The target is an EsaB/YukD family protein from Gemmiger.

Target sequence: MILVEVSVPALGHSYDFELEETARVELLIREMVETICQKERLQAFEEGQPFSLYSPEGRARLDPQGTLARNGVRAGQQLLLL

Starting binder: GLELISSLYAVDDKDKELKKEKDNSFLKENFGLARGEVIDFKDDILIVKFTAKVDGKTILYIESYKLQ

Structure prediction before any mutation:
């Protein structure tokens, strides 16, 4: 488990998440979107392109098929949910 | 965190000029329909292109943020 700050630019809000760094990024995205939508009382949508995570430190979109660890994400980093 | 600097938008008609928006309330209202891509990142300034499909039209946003 690592603590990261996930900023959601479209909502203008950031959230602290404890995430399993060995979990698949695509699963983490689904769980975070669901959690955020529940908290903000927004409708979760499953149609269209999936959301993605971006790492400012890594200057790259995370590979959704990989893990946070394989994408080089460390505790205390900021990620963008796009 | 991120601080919104500017938000420009255009509707689905090609070659339309981007128009200034004072905040990103439309993106918030359409969170589930909008997806973003970082198109530039320099000097702690992120440029994000959002695309949303609403009522059969594609809306494009170019958002600038200061990384904090």
């Amino acid at each position: 488990m690592i603590l990261v700050e996930v900023s959601v630019p479209a909502l203008g809000h950031s959230y602290d998440f404890e995430l399993e760094e060995t979990a698949r990024v695509e699963l983490l995205i689904r769980e975070m979107v669901e959690t955020i939508c529940q908290k903000e009382r927004l409708q979760a949508f499953e149609e269209g392109q999936p959301f993605s995570l971006y790492s400012p430190e890594g200057r790259a979109r995370l590979d959704p098929q990989g893990t946070l660890a394989r994408n080089g994400v460390r505790a205390g980093q900021q990620l963008l949910l796009l | 965190g991120l601080e919104l600097i500017s938000s420009l938008y255009a509707v689905d008609d090609k070659d339309k000029e981007l128009k200034k928006e004072k905040d990103n309330s439309f993106l918030k209202e359409n969170f589930g329909l909008a997806r973003g891509e970082v198109i530039d990142f320099k000097d702690d300034i992120l440029i994000v292109k959002f695309t949303a499909k609403v009522d059969g039209k594609t809306i494009l946003y170019i958002e600038s943020y200061k990384l904090q």

Every structure and outcome here is a computed prediction, with no laboratory measurement behind it.

Problem: Is the S6E candidate predicted to hold the target more tightly than the starting binder?

Solution: Seemingly yes, so it becomes the baseline for further changes. Neither serine nor glutamate at this first-strand position keeps a target contact. Binder G32 gains a backbone hydrogen bond with target F45, suggesting an indirect effect.

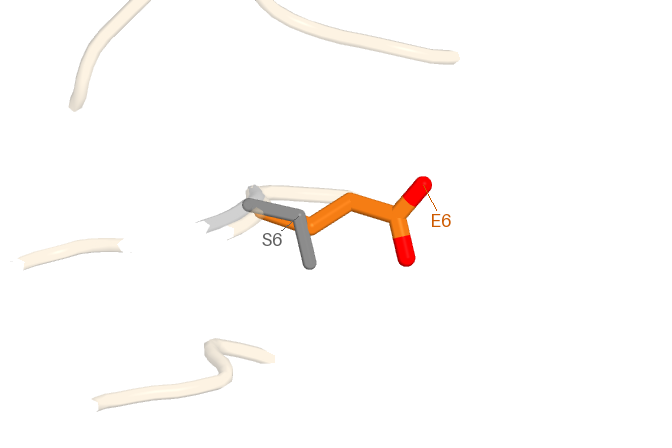
S6E, old side chain gray and new orange, with no target residue (otherwise blue) near enough to draw. These views use one predicted model apiece and draw its polar contacts as dashes; the text follows the consensus of the predictions, so the two can differ.

Problem: If we swap in V38A+F41W+F50L, does the predicted hold change?

Solution: Yes, it weakens greatly. Binder A38 still meets target Y54, and W41 keeps the phenylalanine's contacts, while position 50 trades target A10 for P9. Binder G1 and G32 each lose a backbone hydrogen bond. No single change can be blamed.

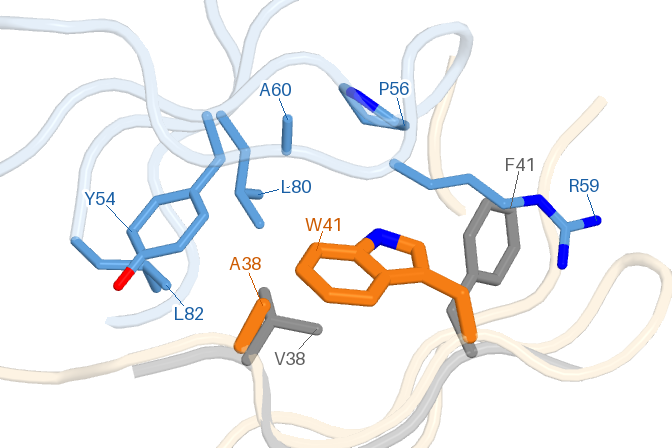
F41W and V38A with target Y54, P56, R59 and L80.

Problem: Would one expect L33F to bind less well than the baseline?

Solution: Yes, much weaker binding is expected. This helix position leaves target F45 for a hydrophobic patch including V8, L11, I36 and C37. Binder F31 loses target V8, L11 and C37, so the two rings probably compete for one site.

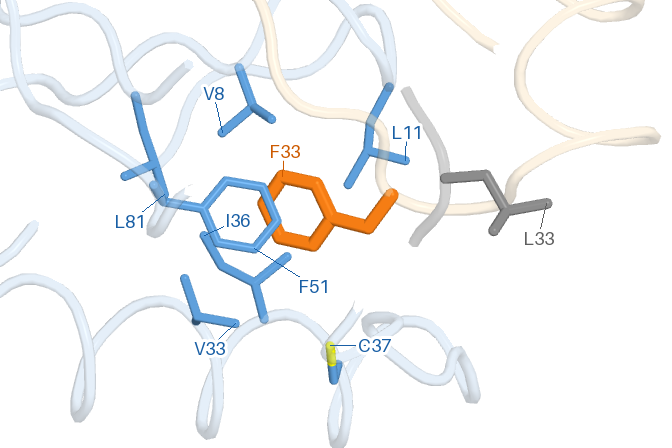
L33F, old binder overlaid on the new pose, with target V8, L11, I36 and C37.

Problem: Does K28Y grip the target more tightly in the prediction?

Solution: Seemingly not; its grip loosens. The tyrosine rests against target A10 and L11 but lacks the lysine's backbone hydrogen bond with A10. Binder L27 and F31 also lose contacts, suggesting the helix sits less well.

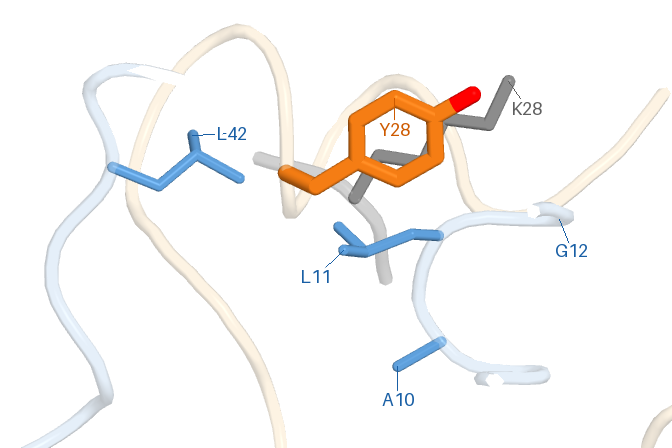
K28Y with target A10, L11, G12 and L42.

Problem: With N24V+G36V+F41W swapped in, is the modelled hold any different?

Solution: Yes, it is far weaker. In the binder's loop, V24 cannot make asparagine's hydrogen bond to the target P9 backbone. V36 and W41 touch more of the target, but binder G32 and R35 lose their hydrogen bonds to the target loop carrying F45 and Q49.

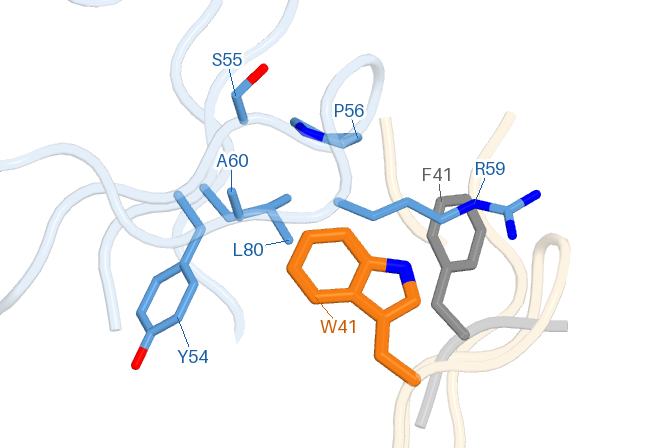
F41W with target Y54, S55, P56, R59 and L80.

Problem: Should we expect G1Y+G32W+G36I+Y65L to bind less well than the baseline?

Solution: Yes, far weaker binding is predicted. In the baseline, binder G1 hydrogen-bonds to target E5 and Q78, G32 to F45, and Y65 to P9. The candidate cannot be placed reliably, so contacts cannot explain the loss.

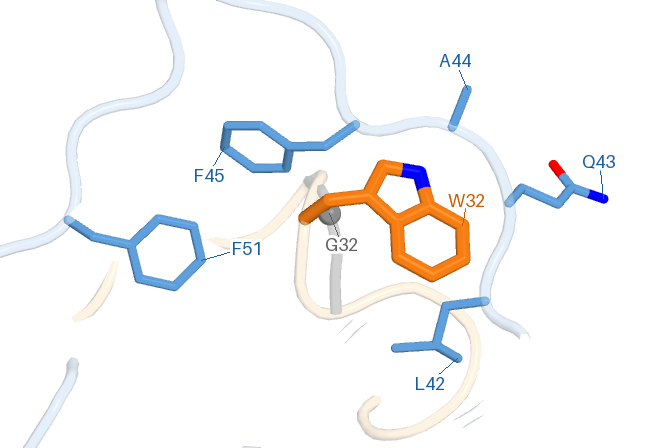
G32W with target L42, Q43, F45 and F51.

Problem: Is R35S+F41S+Y65F predicted to hold on more tightly?

Solution: Seemingly not; it holds less well. Binder S35 makes hydrogen bonds along the target's F45 loop, but S41 gives up target P56 and R59, and F65 lacks the hydroxyl that bonded to target P9. Binder F31 also loses packing. The new polar contacts apparently cannot compensate.

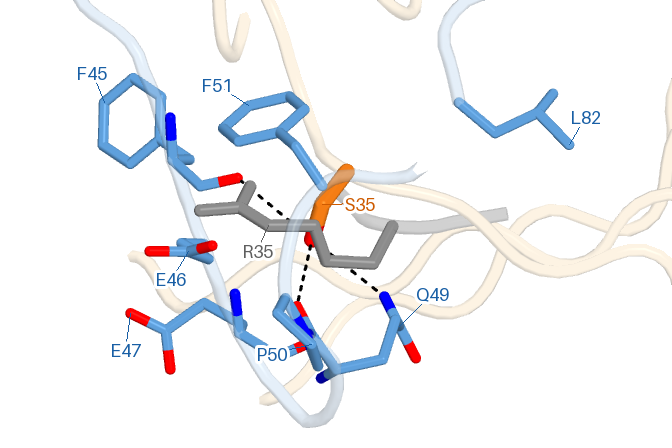
R35S with target F45, E46, E47, Q49 and F51.

Problem: If we swap in G36N, does the computed grip differ?

Solution: Yes, it loosens sharply. Glycine in the binder's second strand only grazes target S52 and L82. Asparagine presses against L82, while binder G32 and R35 lose their hydrogen bonds to the target backbone. There may be little room for a side chain here.

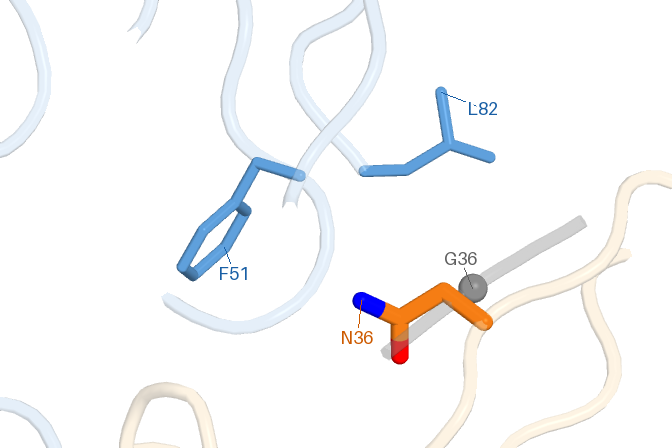
G36N with target F51 and L82.

Problem: Is G1T+F31Y+R35L expected to bind the target less well than the baseline?

Solution: Yes, much weaker binding is predicted. Binder Y31 leaves the hydrophobic patch, perhaps because its hydroxyl is costly to bury. L35 keeps its packing against target Q49 and F51 but cannot make arginine's hydrogen bonds, and T1 loses those to target E5 and Q78.

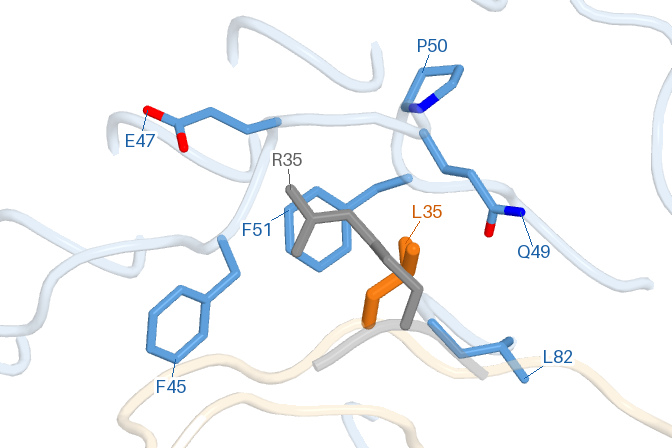
R35L with target F45, Q49 and F51.

Problem: Does F41W alone tighten the predicted grip?

Solution: Seemingly not; the grip loosens greatly. On the second strand, tryptophan keeps target P56 and R59 and adds Y54, S55 and L80. However, binder L27 loses target A10, and F31 loses target V8 and L11. The larger ring may unsettle the helix from across the interface.

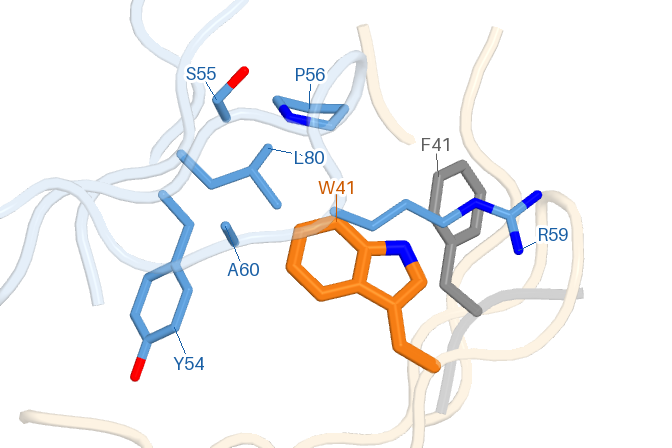
F41W with target Y54, S55, P56, R59 and L80.

Problem: If we introduce G1A+F31H+L33I+F50L, is the binder predicted to hold differently?

Solution: Yes, it loses hold, and its pose shifts. The more polar H31 only brushes target L42, while I33 takes over target L11, C37 and F51. Binder A1 loses glycine's hydrogen bonds, and L50 adds target P9. Their separate effects are unresolved.

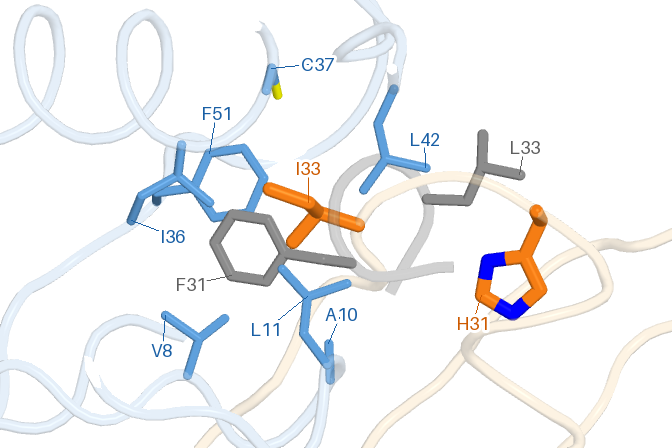
F31H and L33I, old binder overlaid on the new pose, with target L11, C37, L42 and F51.

Problem: Would one expect G32L+K42E+F50W+L60I to bind less well than the baseline?

Solution: No, better binding is expected, and these changes join S6E in the baseline. Binder L32 trades glycine's backbone hydrogen bond for packing against target C37 and F45. In the third strand, W50 reaches beyond target A10 to P9 and L82. Binder positions 42 and 60 make no lasting contact. Added hydrophobic packing plausibly outweighs lost hydrogen bonds, though no change is tested alone.

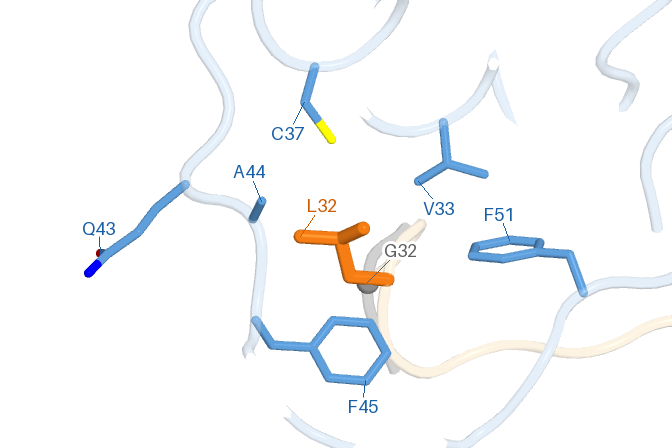
G32L with target V33, C37, F45 and F51.

Problem: Is L18F modelled as holding the target more tightly?

Solution: Seemingly not; its grip loosens. This binder loop position has no stable target contact with either side chain, so the contacts leave the loss unexplained.

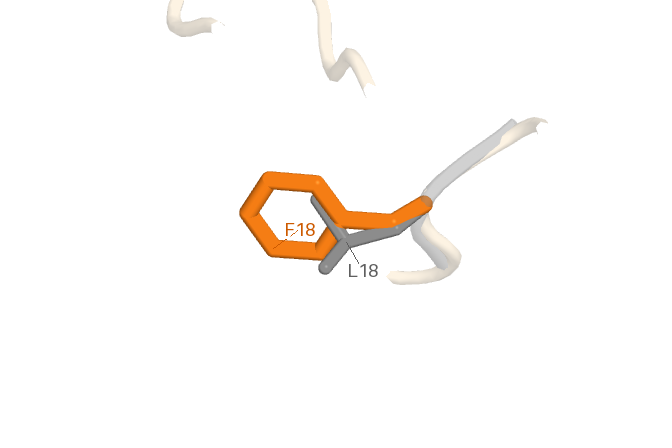
L18F, with no target residue near enough to draw.

Problem: If we swap in L32Y+V38L+W50R, does the predicted hold change?

Solution: Yes, it falls steeply, and no dependable pose emerges. All the replaced residues packed against the target, including binder V38 against target Y54. A charge at position 50 may suit nonpolar target P9, A10 and L82 poorly, but the other changes could also be responsible.

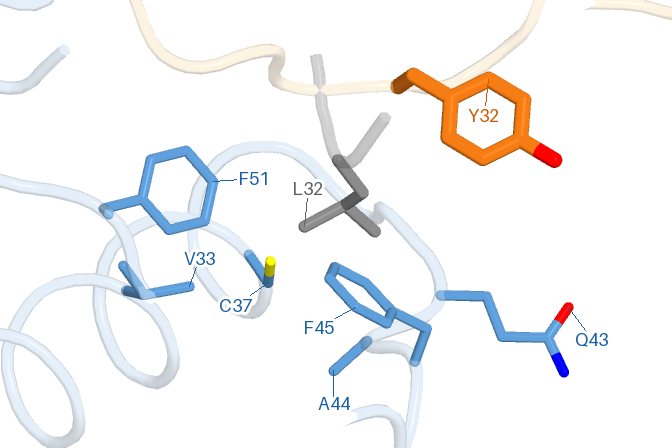
L32Y, overlaid on the earlier design's pose, with target C37, F45 and F51.

Problem: Would N24I+K28V+R35I be expected to bind less well than the baseline?

Solution: Yes, far weaker binding is predicted. Binder V28 loses the backbone bond with target A10 and the packing against L11, possibly because valine suits helices poorly. I35 loses target F51 and the hydrogen bond to Q49. Binder position 24, already marginal, keeps no steady contact.

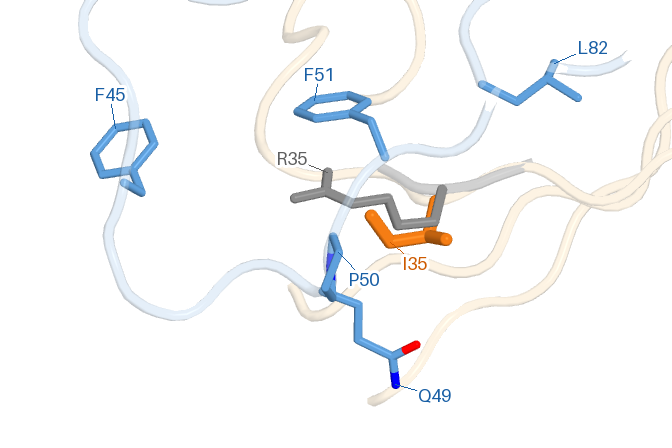
R35I with target F45, Q49 and F51.

Problem: Does L27M+G36A+V38A+W50E hold more tightly in the prediction?

Solution: Seemingly not; its grip loosens greatly, and its placement is uncertain. Binder L27 and V38 previously rested against target A10 and Y54. Crowding at position 36 and a charge at 50 are plausible causes, but there are no trustworthy new contacts to check.

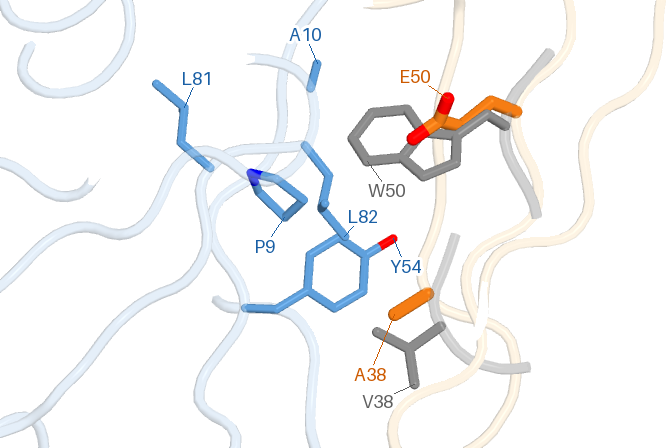
W50E and V38A with target P9, A10, Y54 and L82.

Problem: With S7V+I47T+E63N swapped in, is the computed hold any different?

Solution: Yes, it improves, and the changes are kept. None of these binder strand positions steadily touches the target before or after, so contacts do not explain the gain. An effect on the binder's own sheet is possible.

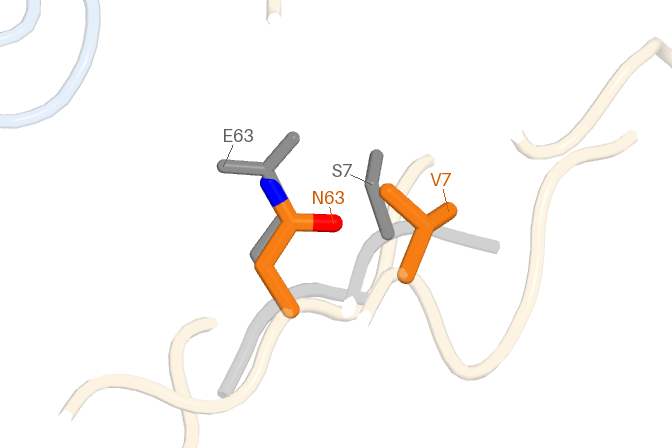
S7V and E63N, with no target residue near enough to draw.

The best design carries S6E+S7V+G32L+K42E+I47T+F50W+L60I+E63N and is predicted to bind far better than the start, with a confidently modelled interface.

Final binder: GLELIEVLYAVDDKDKELKKEKDNSFLKENFLLARGEVIDFEDDILTVKWTAKVDGKTIIYINSYKLQ

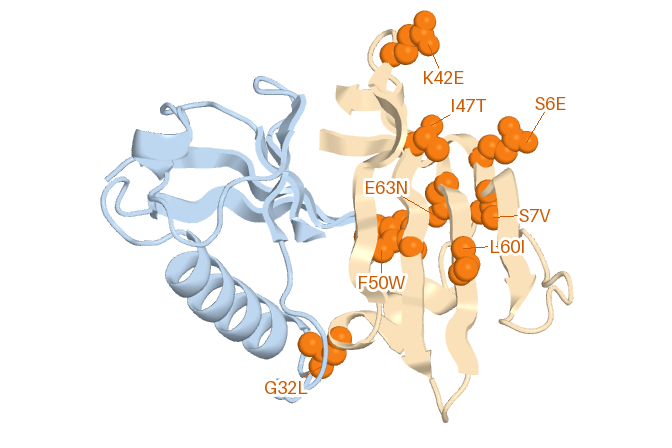
The final complex, target pale blue and binder pale orange, with side chains that differ from the start as orange spheres.

The predictions favor a binder helix that sets F31 against target V8, L11, I36 and F51, with leucines at 32 and 33 covering target F45. On the binder's strands, they favor valine at 38 against target Y54, phenylalanine at 41 against P56 and R59, and a large aromatic at 50 against P9, A10 and L82. Hydrogen bonds frame this packing: the binder's G1 backbone to target E5 and Q78, its K28 backbone to A10, and R35 to the Q49 backbone. Binder position 36 appears best left as glycine.

The predictions disfavor extra bulk in the form of F33, W41, Y28 or N36, even where it adds local contacts. Less certainly, since these came in combinations, they disfavor polar rings at 31, charges at 50 and replacing R35. Positions away from the target can also move predicted binding either way.